# Side-chain substitutions in a minibinder against a DUF1428 domain-containing protein

The site on this DUF1428 domain-containing protein poses a mixed chemical problem. Flexible, nonpolar methionines lie among charged side chains, on a surface assembled from helices, strands and loops. A binder has to displace water from this surface while compensating any polar groups that it buries. All structures and binding effects described here are predicted by computation, and none has been measured.

Target sequence: MAYVDGFVMVVPKKNVAAYKKIARAASKIWREFGAVDYVECVGDDLNTKFGRPFPKLAKTGPKDTVVFSWIVYASKGARDRINKKVMKDPRIEKMMKNGMPFDPKKMSMGGFKVLVQG

Starting binder, 91 residues: MLTKEDLKELLYKFIKEGDRDGEKAYKELKKIADKHGEKVDEEVVKEAERLGVDVLDDIAKELGMSPTNVYLMAMAIFYGMFYVVFRKLKQ

Computed backbone of the complex, before any changes:
């Protein structure tokens, strides 16, 4: 049964280009280790009246944007195995050493079981 | 010189409390490094990460947490430490 890691990040607008470079490198690593899909989305049309807007949910400031991301795995077991390999990969350490363009304290993350697949 | 036991104690505390504060984690690492006569720089954080990765499965078992949740918490903690180091170097 497919499994998803979901992420909501607060990224300063001026840092989106730097974030994109890191996300591209990260996507190659997760995909190489067997992730089914890897997607990073930057907020575009978020000032809506439907429910709670993402900027309010994520508590962004006026110079921030929301990044909405997910990684799809073939199973929860695959998720655990892949993330262990990622943790040990020297390329991940290198990305952390080069500096993160967002505050990890403001990141939300978690695991989700796929409820419906269309 | 940092040890696996130093990093296990540090990471266990932060992961158990759900604390991802990079400033706090940096300060705790600094206390450990000071005892060994080392200043916390990029290489010390890199060594701390290397040692810390090896103890994560034990932490997950001891806390009854899923391994991935522990791995993600550790990544966030180390990202926070690197973030502090790079901000200080920028000054």
């Amino acid at each position: 049964m497919a499994y998803v890691d979901g992420f909501v990040m607060v990224v300063p607008k001026k840092n989106v280009a730097a974030y994109k470079k890191i996300a591209r490198a990260a996507s190659k690593i997760w995909r190489e280790f067997g992730a089914v899909d890897y997607v990073e989305c930057v907020g575009d049309d978020l000032n809506t009246k439907f429910g709670r807007p993402f900027p309010k949910l994520a508590k962004t400031g006026p110079k921030d944007t929301v990044v909405f991301s997910w990684i799809v795995y073939a199973s929860k077991g695959a998720r655990d195995r892949i993330n262990k390999k990622v943790m040990k990969d020297p390329r991940i350490e290198k990305m952390m050493k080069n500096g993160m363009p967002f505050d990890p304290k403001k990141m939300s993350m978690g695991g989700f079981k796929v409820l419906v697949q269309g | 010189m940092l040890t696996k036991e130093d990093l296990k104690e540090l990471l266990y505390k932060f992961i158990k409390e759900g604390d991802r504060d990079g400033e706090k984690a940096y300060k705790e690492l600094k206390k450990i490094a000071d005892k060994h006569g080392e200043k916390v720089d990029e290489e010390v954080v890199k060594e701390a990460e290397r040692l810390g990765v090896d103890v994560l499965d034990d932490i997950a078992k001891e806390l009854g947490m899923s391994p991935t949740n522990v791995y993600l918490m550790a990544m966030a903690i180390f990202y926070g430490m690197f973030y502090v180091v790079f901000r200080k170097l920028k000054q």

Each design is made from the current lead, the best sequence so far, and compared with it. Substitutions always refer to the binder. The starting sequence is the first lead, and it cannot be placed on the target with confidence.

## 1. M73L/F78S

Predicted affinity for the M73L/F78S variant stays about the same. In binder helix 4, Ser78 rests against target Met96, while Leu73 only grazes target Met109. The original residues have no reliable contacts for comparison, and neither substitution is kept.

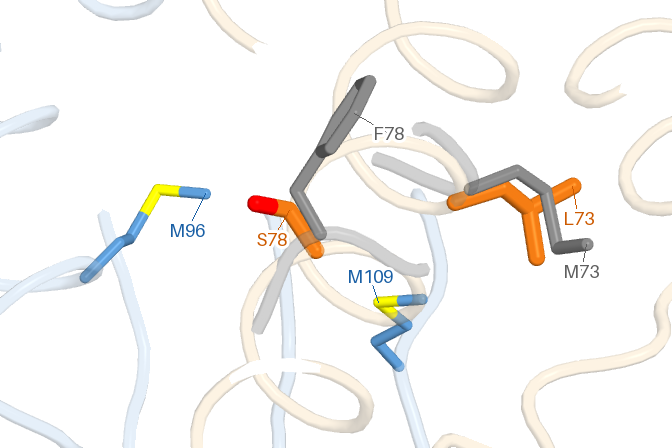
M73L and F78S are shown with target Met96 and Met109, with old side chains in gray, new ones in orange and target residues in blue. Only one of the repeated predictions is pictured each time, with dashes for its possible hydrogen bonds; the text counts only contacts that most of the models share.

## 2. E43A/Y71F

Once E43A/Y71F is in the sequence, affinity is expected to be lower. The pair removes a carboxylate from binder helix 3 and a hydroxyl from helix 4. The complex is too uncertain to assign the loss to either, and both are dropped.

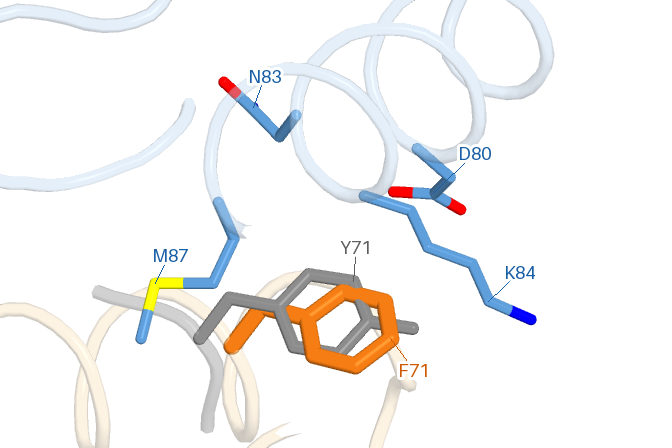
Y71F is shown with target Asp80, Asn83, Lys84 and Met87.

## 3. F78N

The computed binding call for F78N is a loss, so Phe78 stays. A small amide replaces an aromatic ring in helix 4, with no dependable contacts to explain the result. Polarity alone is a doubtful cause, since serine is tolerated here alongside M73L.

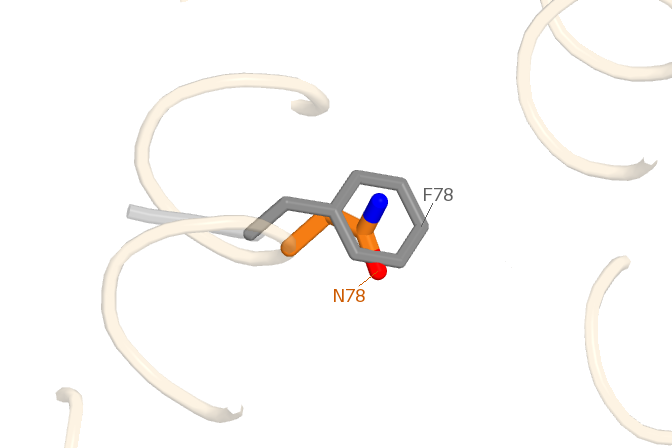
F78N is shown with the old binder laid onto the new pose and no target residue close enough to draw.

## 4. F82Y

Predicted affinity for the F82Y variant is essentially level with the current lead. The substitution adds a hydroxyl to a helix 4 ring, but the binding mode remains unresolved. Phe82 is retained.

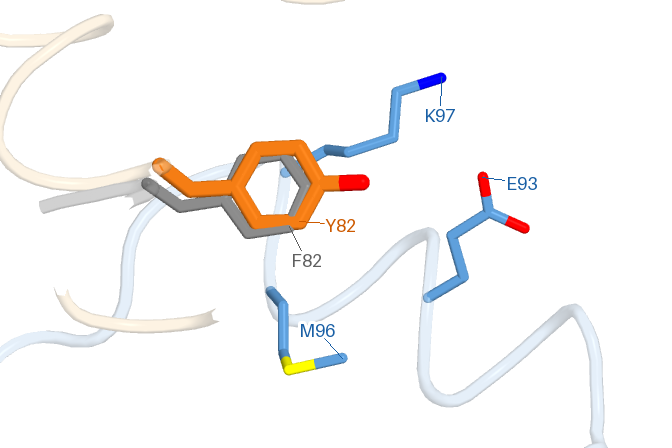
F82Y is shown with target Glu93, Met96 and Lys97.

## 5. Y71T

With Y71T in the sequence, modelled affinity is lower. Threonine offers less surface than tyrosine, and its branched side chain may suit helix 4 less well, although no reliable structure confirms either explanation. Tyr71 remains.

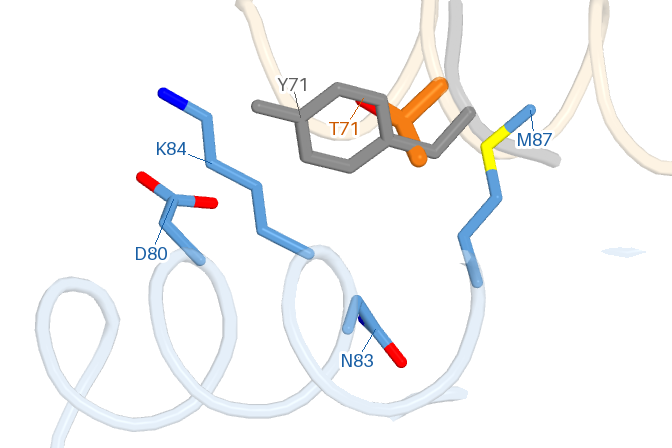
Y71T is shown with target Asp80, Asn83, Lys84 and Met87.

## 6. T68Q

The binding prediction for T68Q is a loss, and the substitution is set aside. Glutamine keeps this helix 4 position polar but lengthens it. Space may be limited here, though neither complex is well enough defined to tell.

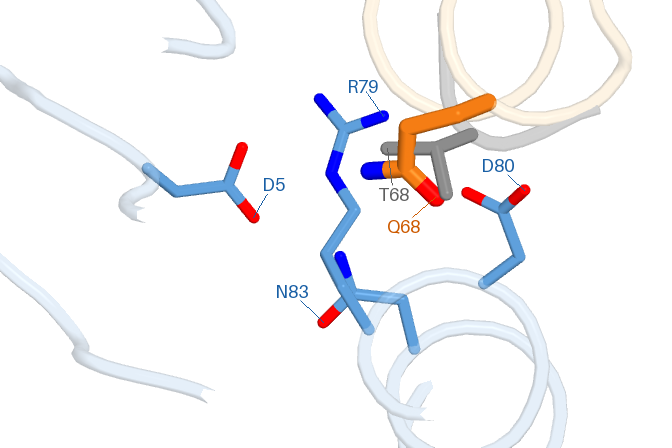
T68Q is shown with target Asp5, Arg79, Asp80 and Asn83.

## 7. R20A

Predicted affinity for the R20A variant stays roughly the same. Removing a long, positive side chain from a binder loop leaves the placement uncertain, and the current lead stands.

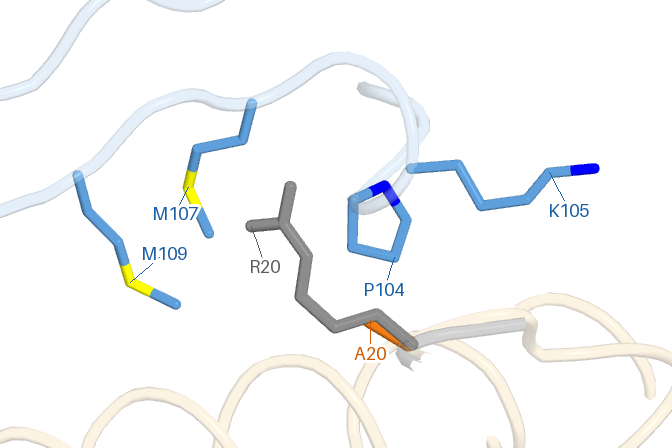
R20A is shown with target Pro104, Lys105, Met107 and Met109.

## 8. D57W/F82L

Once D57W/F82L is introduced, expected affinity is lower. A bulky indole replaces an acid in helix 3, and leucine replaces a ring in helix 4. No trustworthy contacts separate their effects, and neither is carried forward.

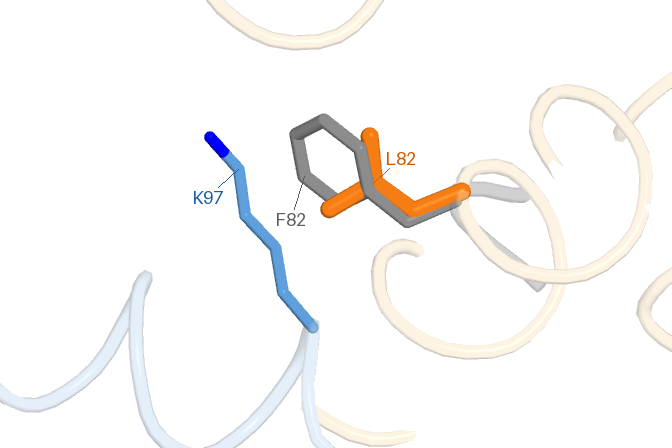
F82L is shown near target Lys97, with the old binder laid onto the new pose.

## 9. E49Y

The computed binding call for E49Y is a large gain. The binder, previously without a defined position, now has one. Tyr49 in helix 3 lies against target Met87, Glu93 and Met96 and hydrogen-bonds to the Met87 backbone.

Tyrosine plausibly suits this patch because its ring covers methionine surface while its hydroxyl satisfies a backbone group. The original glutamate would also bring negative charge close to target Glu93. This design becomes the current lead.

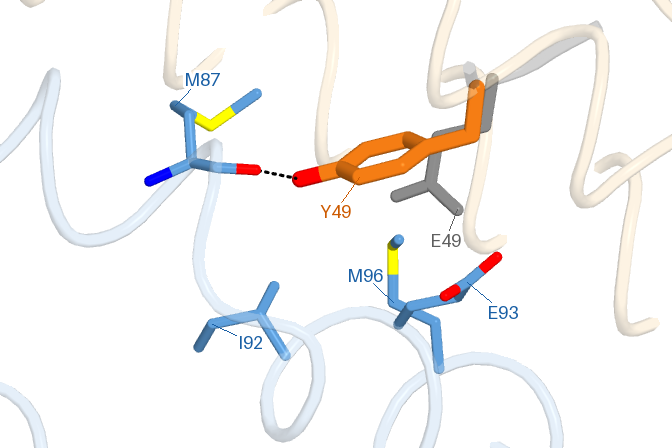
E49Y is shown with target Met87, Ile92, Glu93 and Met96.

## 10. R20W/L72K

Predicted affinity for the R20W/L72K variant falls sharply. In the current lead, loop residue Arg20 hydrogen-bonds to the backbone of target Pro104, Lys105 and Met107, and Leu72 in helix 4 meets target Met109. The variant no longer docks convincingly. Tryptophan cannot reproduce arginine's hydrogen bonding, and lysine would put a charge against nonpolar surface. Either could be responsible, and both are rejected.

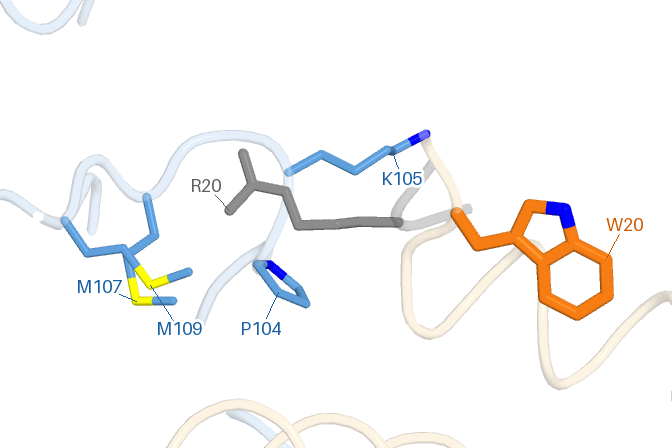
R20W is shown with target Pro104, Lys105, Met107 and Met109, with the variant laid onto the earlier design's pose.

## 11. D57E/F82Y

With D57E/F82Y in place, affinity is expected to be much lower. The local contacts do not explain this: Glu57 in helix 3 preserves the salt bridge to target Lys84, and Tyr82 still meets target Met96 and Lys97. Elsewhere, binder Arg20 loses its hold on target Pro104 and Lys105, which may reflect a shift of the whole binder. F82Y alone is neutral in design 4, but that background differs, so D57E cannot be singled out. Neither is kept.

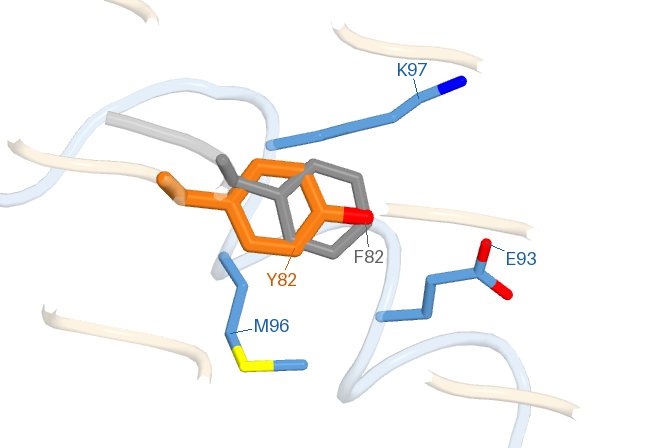
F82Y is shown with target Glu93, Met96 and Lys97.

## 12. K46S/T68S

The binding prediction for K46S/T68S is a gain. In helix 3, Lys46 touches target Glu93 but lies near the like charge of target Lys97. Ser46 removes that pairing and hydrogen-bonds to Glu93. In helix 4, Ser68 keeps threonine's hydrogen bond to target Asp80 and adds bonds to target Asn83 and the Arg79 backbone, while its own backbone also engages Asp80.

Reduced repulsion and a closer polar fit may both contribute, even though binder Arg20 loses contact with target Lys105. Both serines enter the current lead.

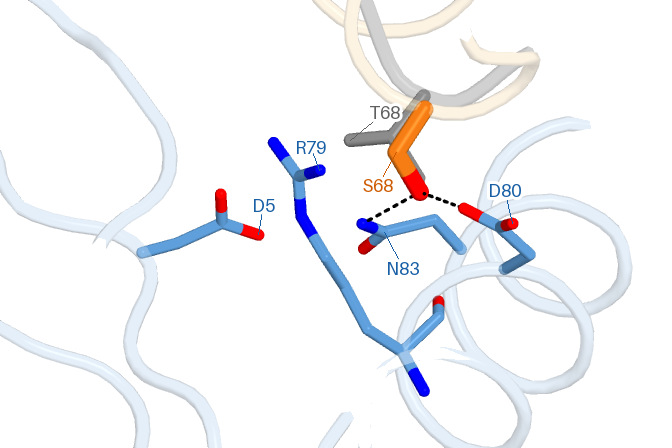
T68S is shown with target Asp5, Arg79, Asp80 and Asn83.

## 13. Y83N

Predicted affinity for the Y83N variant goes up. Binder Tyr83 in helix 4 leans on target Met100, and asparagine preserves that contact while adding a hydrogen bond to the Met100 backbone. Binder Leu-sized or larger side chains thus seem unnecessary here, with the compact amide apparently better matched to the target loop's main chain. Binder Phe86 also gains contact with target Asn98. Y83N is carried forward.

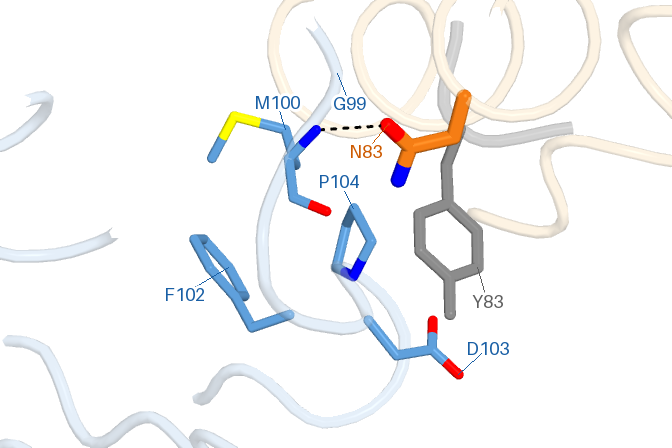
Y83N is shown with target Gly99, Met100, Phe102, Asp103 and Pro104.

## 14. S68M

Once S68M is in the sequence, modelled affinity is far lower. Met68 touches target Arg79, Asn83 and Met109 but gives up serine's hydrogen bonds. Binder Arg20 loses its bonds to the target backbone and binder Pro67 leaves target Asp80, although binder Tyr79 gains contacts at target Gly99 and Met100. Together with T68Q, this suggests that long side chains fit poorly in this polar niche. Ser68 stays.

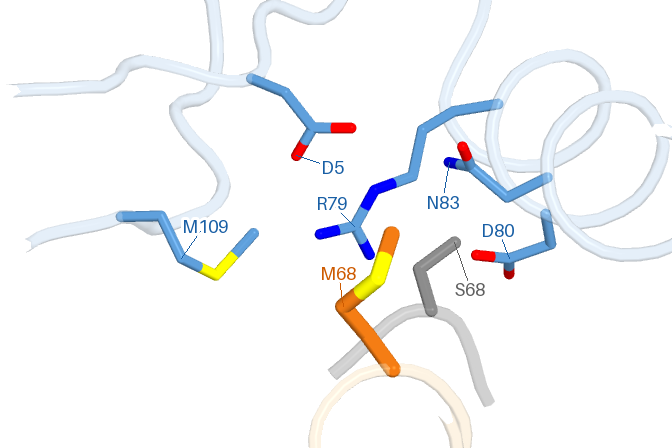
S68M is shown with target Asp5, Arg79, Asp80, Asn83 and Met109.

## 15. Y79M/F86L

The computed binding call for Y79M/F86L is a gain. In helix 4, Met79 retains tyrosine's contacts with target Met96 and Met100 and extends to Phe102 and Pro104. Leu86 meets target Asn98, as phenylalanine does. Binder Glu43 also gains a salt bridge to target Lys97, and binder Asn83 a hydrogen bond to the backbone of target Phe102.

Flexible methionine may follow this nonpolar surface better than a rigid ring, but its effect is not isolated from that of F86L. Both join the current lead.

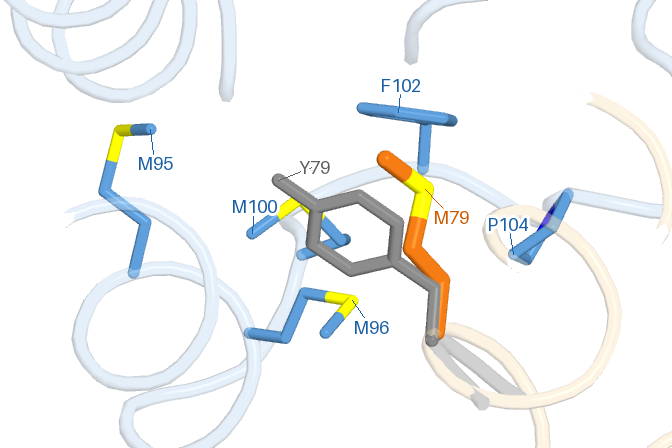
Y79M is shown with target Met95, Met96, Met100, Phe102 and Pro104.

## 16. R20E/Y71P

Predicted affinity for the R20E/Y71P variant drops steeply. Glu20 still touches target Lys105 but lacks arginine's hydrogen bonds to the Lys105 and Met107 backbone. Tyr71 spans target Asn83, Lys84 and Met87, whereas Pro71 reaches only Met87. Proline may also distort helix 4, consistent with binder Ser68 losing its backbone-mediated bonds with target Arg79 and Asp80. The effects cannot be separated, and the pair is discarded.

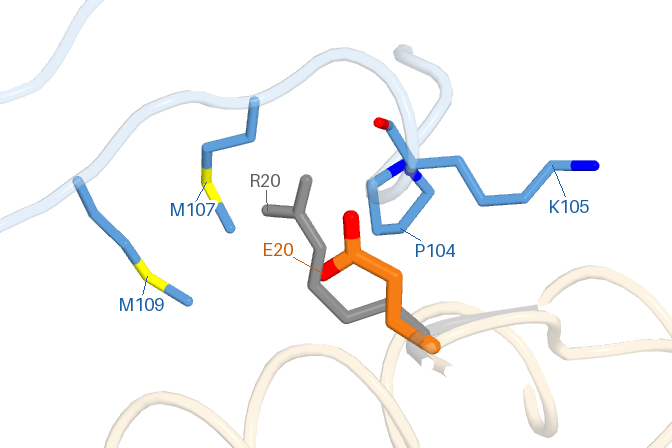
R20E is shown with target Pro104, Lys105, Met107 and Met109.

## 17. E42K/V44E

With E42K/V44E in the sequence, affinity is expected to be much lower. The variant has no well-defined position on the target. Glu42 in helix 3 lies against target Lys97, where a lysine could be repelled. Binder Val44 makes no consistent target contact, so a charge there might instead disturb the binder's own fold. The current lead is unchanged.

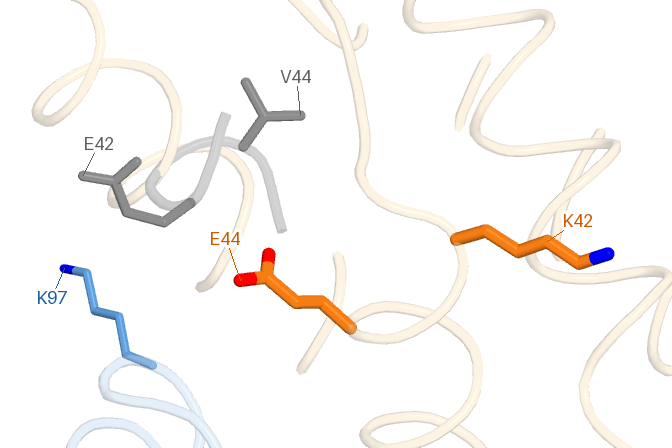
E42K and V44E are shown with target Lys97, with the variant laid onto the earlier design's pose.

## 18. R20A/L86V

The binding prediction for R20A/L86V is no appreciable change. Ala20 gives up arginine's hydrogen bonds and only brushes target Lys105, while Val86 meets target Gly99 as well as Asn98. Binder Met75 gains contact with target Ile92, and binder Leu72 loses target Met109. These changes may offset one another, or Arg20 may matter less than its contacts imply, in line with design 7. Neither substitution is adopted.

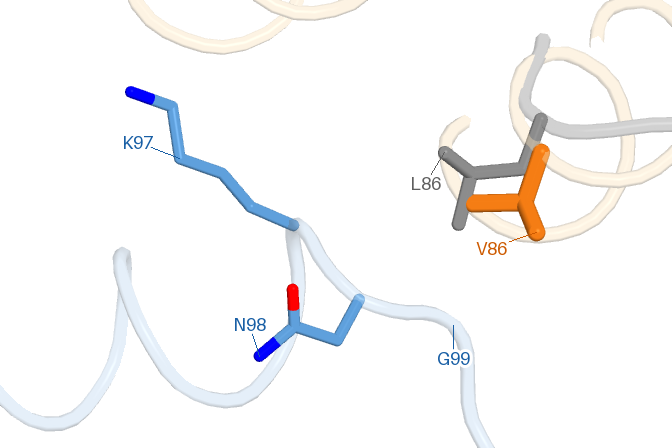
L86V is shown with target Lys97, Asn98 and Gly99.

## Overall lead and interface preferences

Design 15 is the best of the series and differs from the start by K46S/E49Y/T68S/Y79M/Y83N/F86L. Its predicted binding is far better, and its interface is modelled with confidence.

Final sequence: MLTKEDLKELLYKFIKEGDRDGEKAYKELKKIADKHGEKVDEEVVSEAYRLGVDVLDDIAKELGMSPSNVYLMAMAIFMGMFNVVLRKLKQ

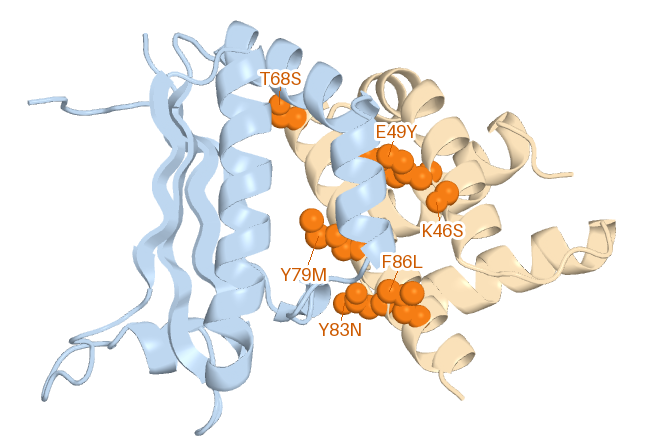
The whole final complex is shown with the target in pale blue, the binder in pale orange and side chains that differ from the start as orange spheres.

The predictions favor a binder that covers the target's methionines with helices 3 and 4 and hydrogen-bonds to the backbone beside them. The clearest evidence, from single substitutions, supports tyrosine at binder position 49 against target Met87 and Met96, and a compact amide at binder position 83 beside target Met100. Binder Tyr71, Leu72, Met75, Phe78, Met79 and Phe82 supply further aromatic and nonpolar cover, although most are not individually established.

Around this center, the predictions favor small hydroxyl side chains at binder positions 46 and 68, tested as a pair. The modelled charges are complementary: binder Asp21, Glu43 and Asp57 face target Lys105, Lys97 and Lys84, respectively, and binder Arg50 faces target Glu93. Binder position 20 tolerates alanine as well as arginine.

The predictions disfavor glutamate at binder position 49, long side chains at 68 and the tested replacements for Tyr71. Paired substitutions also suggest, less firmly, avoiding positive charge near target Lys97, charges in place of binder Val44 or Leu72, and proline at binder position 71 within the interface helix.